Substitutions in a nanobody against a Deinococcus DsbD domain protein

The target was the thiol:disulfide interchange protein DsbD N-terminal domain-containing protein from Deinococcus.

Target sequence: MIPSALLLTLALGAPTLDVRVSAQPGTTFSALAPSTVTVNVGGRDHVRPLRGVPDPSTPDAYTRLLPARLTLPAGTRGPATVRLRLFLCDKARGLCTVQEQTRRVLLTPGRALVVAFNAAPQGWQP

Starting nanobody, numbered sequentially along the chain: DVQLVESGGGLVQPGGSLRLSCAASESFPPGSPSAWYRQGPGEQRELVAVIFSGGVTNYADSVKGRFTISRDNAKNMVYLLMSNLRPEDTAVYYCNRGYRTPWGQGTQVTVSS

In silico complex, binder last:
């Protein structure tokens, strides 16, 4: 006899996204506003603020953003967009821009995906 | 070097309003963020509000809905409209315009019954 909980886990899995952001040397991220990742699937947004490593030499800045792991509801599937909104700064000049980037992915129940982004200063992103 | 001058502070009763102004000796590029910070007695300086290029803003939770940051690029001015002031808003307020801008003297806001 198979327990009901085991039958449920075989039917549905939760997709997981591991969102990673890298940037060129000399780039920081402002801590003055939250950079975010938004996963839209089935017309619903799942939003996560990104955490950063504080820059000891520049208050209110991060030297890099930490990876964000998003676990979506069990059974979530289909086409999705992963949208970053970044507050990206040129460390030497102190100039900051708001930059958005989008990737399209296909979510499959129980599958984990790594989604990597590269942040470029001053709108360099292709 | 760019000089920043904060003004508009003063003594006000709880529930009152003030508008702070930040003047700079030189123009800043439009992409530079502008921010207001405050420092109360014995406290560390904290971010109050920031405005980025294109008008995107962010506020500390403690002031959200009561304070409004704005910018006039043509006049090279940044403002902080403070409404419904509370005693815990008492602090020296500083603006910062990024791009290696040194801190100004600040402007004292005192909210007291």
């Amino acid at each position: 006899m198979i327990p009901s909980a085991l039958l449920l886990t075989l039917a549905l899995g939760a997709p997981t996204l591991d969102v990673r952001v890298s940037a060129q040397p000399g780039t920081t991220f402002s801590a003055l506003a939250p950079s975010t990742v938004t996963v839209n699937v089935g017309g619903r947004d799942h939003v996560r603020p990104l955490r950063g490593v504080p820059d000891p030499s520049t208050p209110d800045a991060y030297t890099r953003l930490l990876p964000a792991r998003l676990t979506l509801p069990a059974g979530t599937r289909g086409p999705a967009t992963v949208r970053l909104r970044l507050f990206l700064c040129d460390k030497a000049r102190g100039l900051c821009t708001v930059q958005e980037q989008t990737r399209r992915v296909l979510l499959t129940p129980g599958r984990a995906l790594v989604v990597a982004f590269n942040a470029a200063p001053q709108g360099w992103q292709p | 070097d760019v000089q920043l001058v904060e003004s508009g502070g003063g003594l006000v009763q709880p529930g009152g309003s003030l508008r702070l102004s930040c003047a700079a000796s030189e123009s800043f590029p439009p992409g530079s963020p502008s921010a207001w910070y405050r420092q109360g007695p014995g406290e560390q300086r904290e971010l109050v509000a920031v405005i980025f290029s294109g008008g995107v803003t962010n506020y500390a939770d403690s002031v959200k809905g009561r304070f409004t940051i704005s910018r006039d690029n043509a006049k090279n001015m940044v403002y902080l409209l403070m409404s419904n002031l509370r005693p815990e808003d008492t602090a020296v307020y500083y603006c910062n315009r990024g791009y290696r801008t040194p801190w100004g003297q600040g402007t004292q806001v005192t909210v007291s019954s």

Every structure here, and every rise, fall or lack of change in affinity, was computed rather than measured.

The first mutant changed F to L at position 52, N to F at position 58 and G to L at position 98. In the nanobody's CDR2, F52 had rested against target S30, A33 and F87, while N58 had touched target A33 and hydrogen-bonded to the backbone of L32. G98, in CDR3, had no stable partner. Predicted affinity fell. No reliable pose emerged, so the cause stayed open.

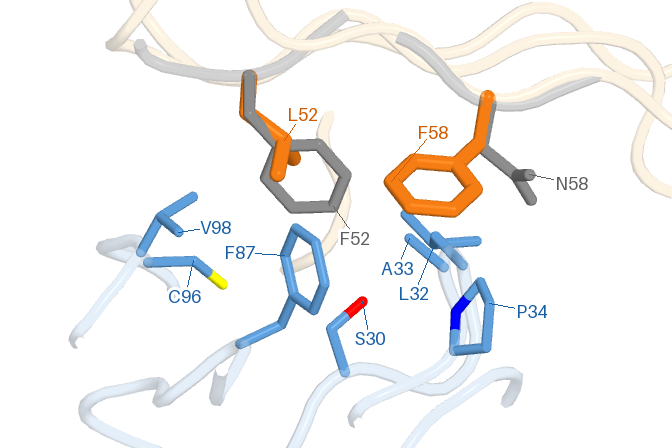
F to L at position 52 and N to F at position 58, overlaid on the earlier pose, with old side chains gray, new ones orange and target residues, including L32 and F87, blue. Each close-up shows one of several predicted models, with close polar atoms joined by dashes; only those that persist from model to model count as bonds in the text.

The next mutant combined F to T at position 52, V to D at position 56 and Y to W at position 99. Binder F52 and V56 had shared target F87, and Y99 had grazed target G94. Predicted affinity was far lower, and the complex could not be modelled with confidence. Polar side chains may have been poor partners for the target's phenyl ring.

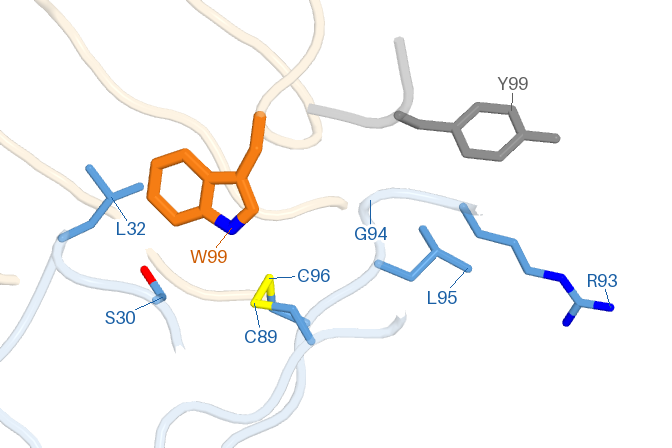
Y to W at position 99, overlaid on the earlier pose, with target L32, C89 and G94.

Then came G to R at position 31, V to M at position 56 and Y to W at position 99. The original residues had, respectively, brushed target C96, leaned on F87 and brushed G94. Predicted affinity fell. Each replacement was bulkier, but without a dependable pose, crowding was only a guess.

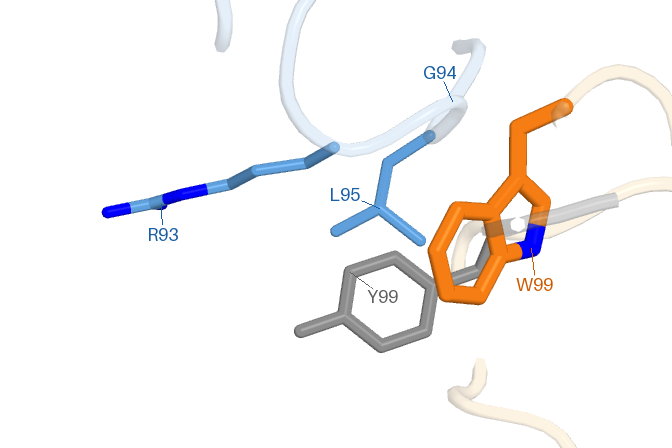
Y to W at position 99, overlaid on the earlier pose, with target R93, G94 and L95.

Another mutant paired F to Y at position 52 with Y to W at position 99, altering the rings beside target F87 and G94, respectively. Predicted affinity fell sharply, and no convincing pose remained. Keeping both positions aromatic was evidently not enough.

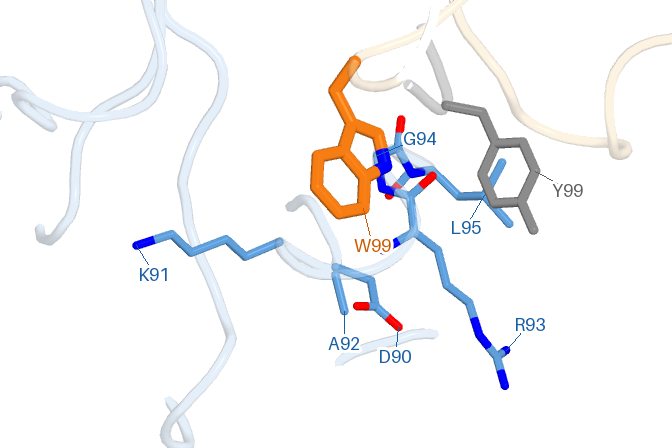
Y to W at position 99, overlaid on the earlier pose, with target D90 through L95.

Next were S to G at position 32, N to D at position 58 and R to G at position 100. Binder S32 had skimmed target L95, while N58 and R100 had hydrogen-bonded to the target backbone at L32 and A92. The result was a much lower predicted affinity and an uncertain pose. Aspartate lacks asparagine's side-chain hydrogen-bond donor, which may have mattered, although that substitution was not tested alone.

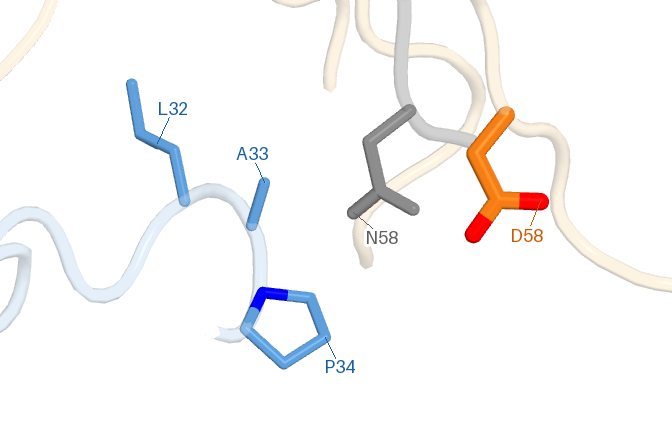
N to D at position 58, with target L32, A33 and P34.

The following mutant changed N to V at position 58 and G to L at position 98. Of the old residues, only the asparagine had steadily engaged the target, at L32 and A33. Predicted affinity fell steeply, with no trustworthy pose. Valine's side chain cannot hydrogen-bond, but the added leucine could also have been responsible.

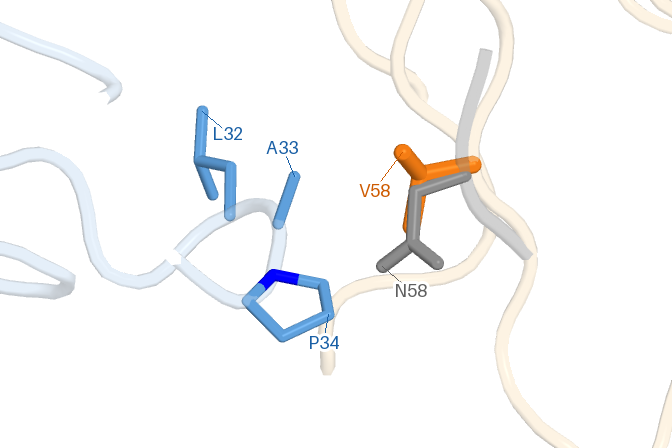
N to V at position 58, overlaid on the earlier pose, with target L32, A33 and P34.

S to I at position 53 was then tried with R to G at position 100. The serine had no lasting contact, and the arginine had bonded to the backbone of target A92. Predicted affinity rose, making this the best design so far, and both substitutions were carried forward. Binder I53 lightly touched target C96 and T97, while G100 had no steady partner. The arginine's bond was thus dispensable here. The gain might have come from extra nonpolar surface beside the target strand, or from a freer CDR3.

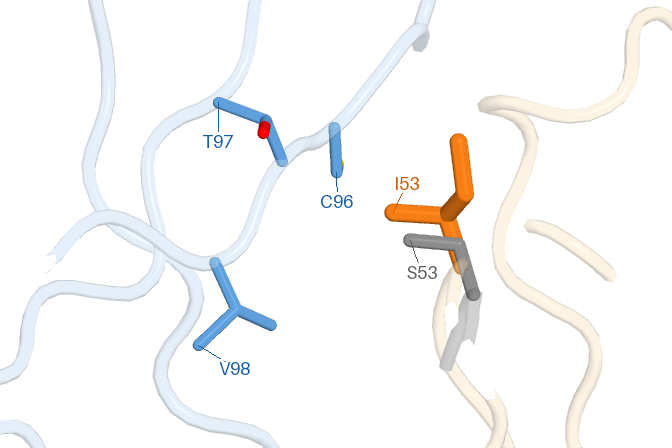
S to I at position 53, with target C96, T97 and V98.

On that background came P to F at position 33 and N to Y at position 58. The proline, in CDR1, had sat against target C96, and the asparagine still held the backbone of target L32. Predicted affinity was much lower. The nanobody could not be placed reliably, perhaps because large rings did not fit where compact residues had served.

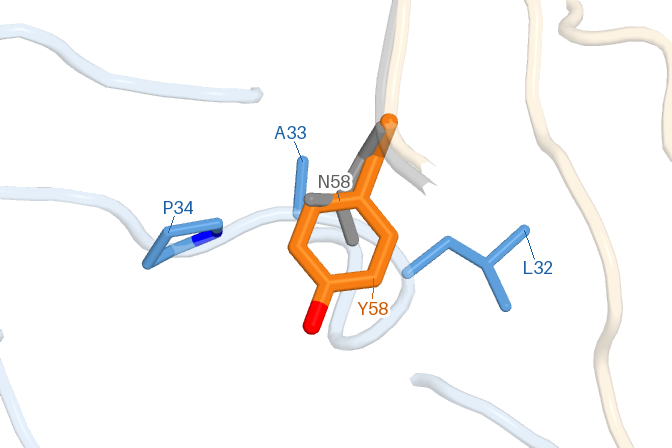
N to Y at position 58, overlaid on the earlier pose, with target L32, A33 and P34.

The next pair was G to E at position 31 and T to N at position 101. Binder G31 by now formed a backbone-to-backbone hydrogen bond with target C96, whereas T101 had no regular contact. Predicted affinity was higher, and both substitutions joined the best design so far. E31 kept the backbone bond and also lay against target L95, while N101 remained unengaged. The carbons of the glutamate side chain plausibly gave that leucine a surface glycine could not offer.

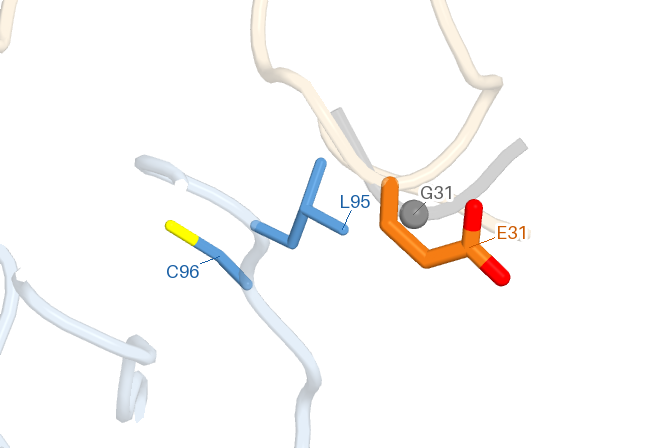
G to E at position 31, with target L95 and C96.

A further mutant carried F to I at position 28, G to D at position 55 and Y to H at position 99. Binder F28 and G55 had no stable contacts. Y99, at this stage, hydrogen-bonded to target T28 and rested on T58, C89, K91 and G94. Predicted affinity rose, and all three substitutions were kept.

Binder I28 and D55 found no steady partners. H99, however, hydrogen-bonded to target S30 and the backbone of D60, and nestled against L32 and D60. Binder F52 also gained contact with target L32. Histidine's small ring can both donate and accept hydrogen bonds, which probably suited this partly polar site, though its contribution was not isolated.

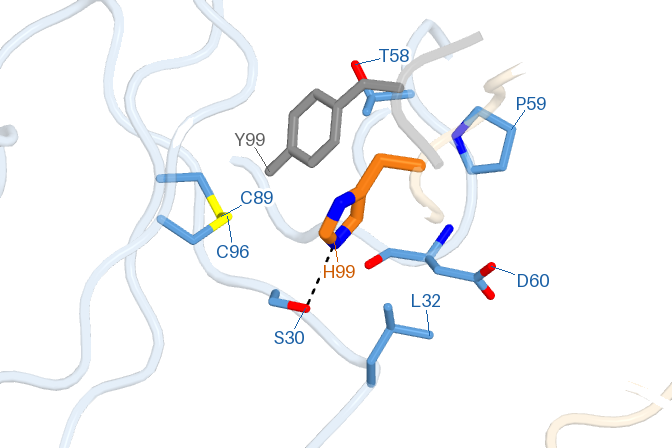
Y to H at position 99, with target S30, L32, T58 and D60.

That design then received S to G at position 32, G to Y at position 98 and G to V at position 100. The old residues had only glancing contacts: S32 with target G94 and L95, G98 with target L32, and G100 with target P59. Predicted affinity fell a long way. G32 kept its light contacts and V100 had no stable ones, while Y98 bonded to target T28 and met T58, C89, G94 and C96. Binder H99 shifted to target K91 and G94, losing S30 and L32, and F52 lost target L32 too. The tyrosine's new contacts seemed to come at the expense of more valuable ones.

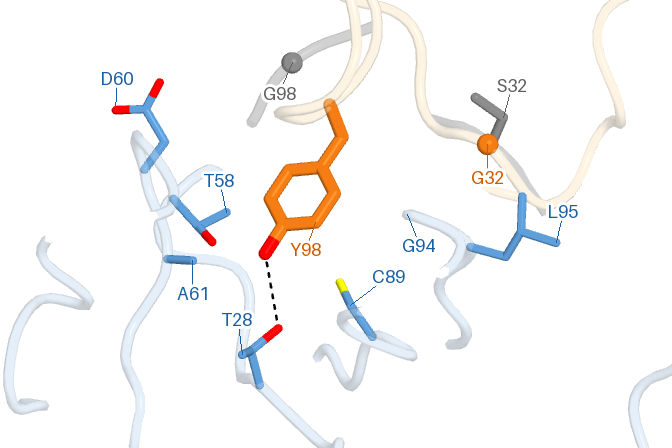
G to Y at position 98 and S to G at position 32, with target T28, T58, C89 and G94.

Next came F to S at position 52, V to A at position 56 and H to W at position 99. Binder F52 had spanned target S30, L32, A33, F87, C96 and V98, V56 had covered target F87 and V98, and H99 had bonded to target S30 and D60. Predicted affinity was far lower, with no reliable pose. Shrinking the hydrophobic patch and replacing the histidine could each have contributed.

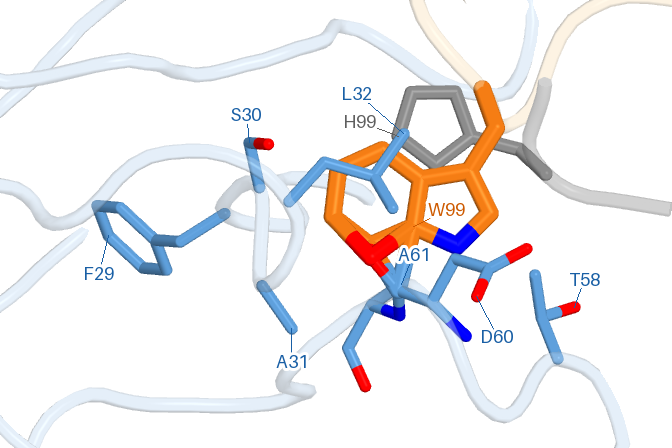
H to W at position 99, with target S30, L32 and D60.

N to I at position 58 was combined with G to M at position 100. The asparagine had bonded to the backbone of target L32, and the glycine had just reached target P59. A large fall in predicted affinity followed, and the pose was unresolved. As with earlier replacements of binder N58, losing the amide was a plausible cause.

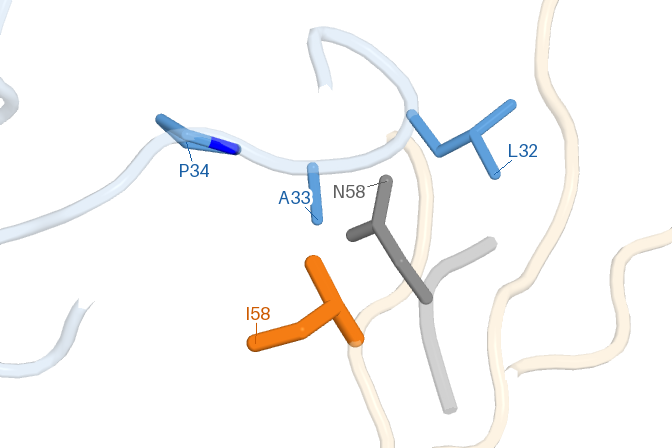
N to I at position 58, with target L32, A33 and P34.

Another mutant changed P to K at position 29, F to G at position 52 and G to K at position 100. The proline had leaned on target L95, the phenylalanine on the patch around target F87, and the glycine faintly on target P59. Predicted affinity fell sharply, and the nanobody adopted a different pose. K29 grazed target Q125, G52 grazed target T97 and V98, and K100 bonded to the backbone of target A92 and lay along R93. Removing the central ring may have unseated the original arrangement.

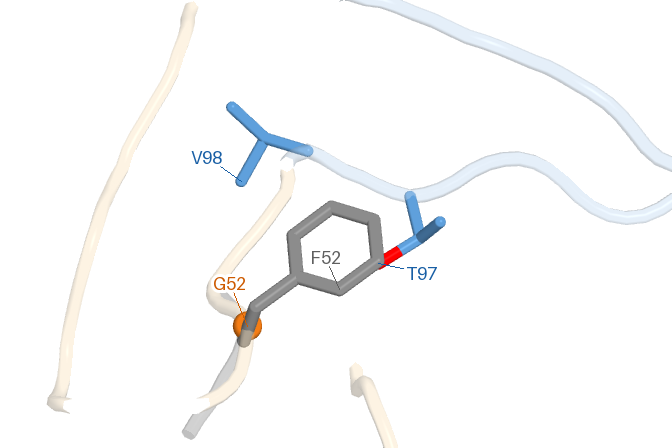
F to G at position 52, with the old binder overlaid on the new pose beside target T97 and V98.

Two neighbors then changed together, F to P at position 52 and I to L at position 53. Beside the phenylalanine's broad footprint, the isoleucine had lightly touched target C96, T97 and V98. Predicted affinity was much lower, and no dependable complex emerged. Proline took away the aromatic surface and might also have distorted CDR2.

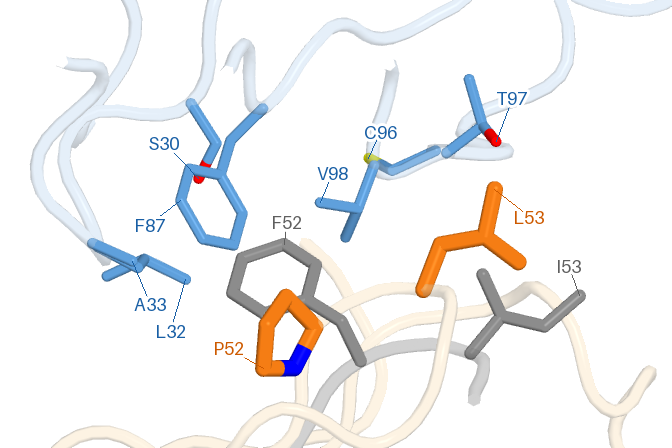
F to P at position 52 and I to L at position 53, overlaid on the earlier pose, with target F87, C96 and V98.

F to L at position 52 was next paired with N to R at position 58. Both old residues had engaged target L32 and A33. Predicted affinity fell steeply, leaving the pose uncertain. Leucine may have been too small to replace the ring, or arginine too long to reproduce the backbone bond.

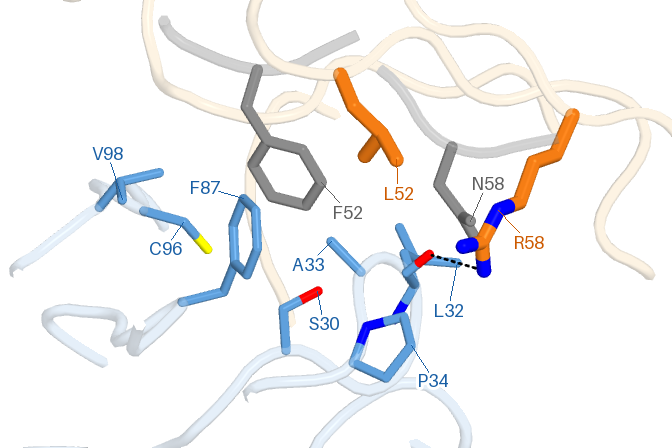
F to L at position 52 and N to R at position 58, with target L32, A33 and F87.

Then came S to R at position 32, F to M at position 52 and G to H at position 100. The serine had brushed target G94 and L95, the phenylalanine had bridged target L32, F87 and their neighbors, and the glycine had brushed target P59. This gave a far lower predicted affinity. R32 bonded to the backbone of target R93 and I53 settled on target T97, but M52 retained only target F87, and H100 had no firm contact. Binder V56 lost target V98, and H99 lost target S30 and L32. A flexible methionine apparently could not hold this region together as the flat ring had.

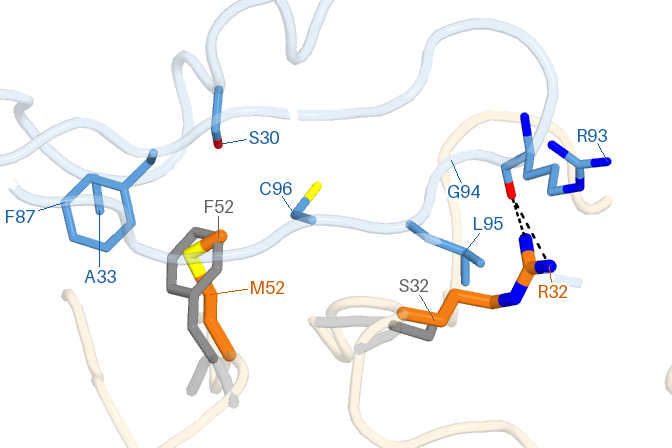
F to M at position 52 and S to R at position 32, with target F87, R93 and L95.

Another pairing was E to G at position 31 and H to W at position 99. The glutamate had touched target L95 and bonded through its backbone to C96, while the histidine had engaged target S30, L32 and D60. Predicted affinity fell greatly. G31 kept the backbone bond but lost the leucine contact, and W99 lay against target T58, C89 and C96 without the histidine's hydrogen bonds. A larger ring seemingly could not make up for those combined losses.

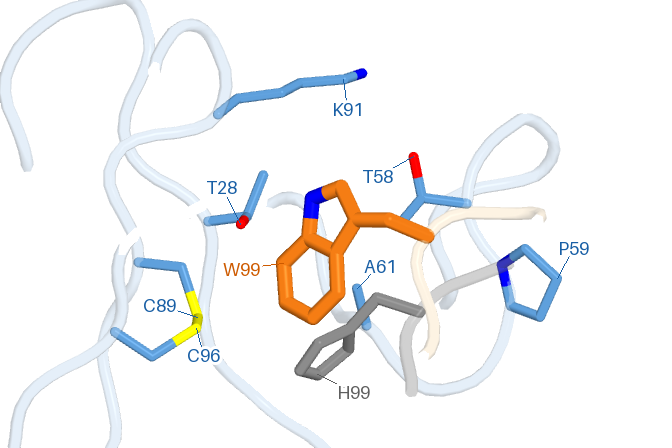
H to W at position 99, with target T58, C89 and C96.

The best design overall was therefore the tenth mutant, with a predicted affinity far higher than the starting nanobody's and a confidently modelled interface. It carried F to I at position 28, G to E at position 31, S to I at position 53, G to D at position 55, Y to H at position 99, R to G at position 100 and T to N at position 101.

Final sequence: DVQLVESGGGLVQPGGSLRLSCAASESIPPESPSAWYRQGPGEQRELVAVIFIGDVTNYADSVKGRFTISRDNAKNMVYLLMSNLRPEDTAVYYCNRGHGNPWGQGTQVTVSS

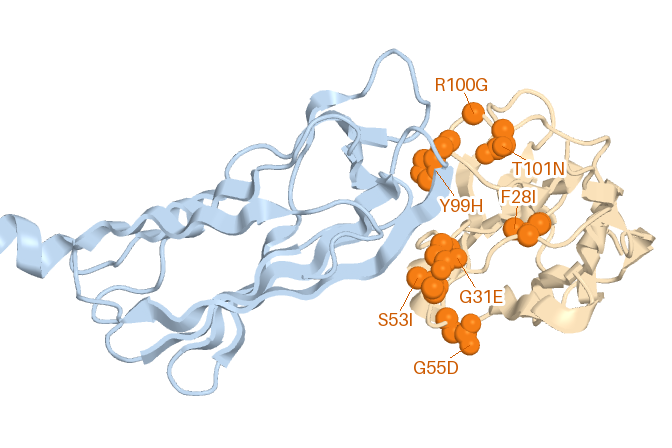
The whole final complex, with the target pale blue, the binder pale orange and side chains that differ from the start as orange spheres.

The predictions favored a hydrophobic center built on binder F52, reaching across target L32, F87, C96 and V98. Binder L47 and V50 supported it at target L32, as did V56 at target F87 and V98. Around that center they favored well-placed hydrogen bonds: N58 to the backbone of target L32, H99 to target S30 and the backbone of D60, and framework Y37 to target D60. In CDR1, P29 and E31 covered target L95, P33 met target C96, and the E31 backbone paired with that same cysteine.

The predictions disfavored every mutant that replaced binder F52 or N58, put tryptophan at position 99, or enlarged the glycines at positions 98 and 100, although those substitutions always came with others. What they preferred was a phenyl ring at the center, modestly sized polar side chains around it, and no extra bulk on either side of the CDR3 histidine.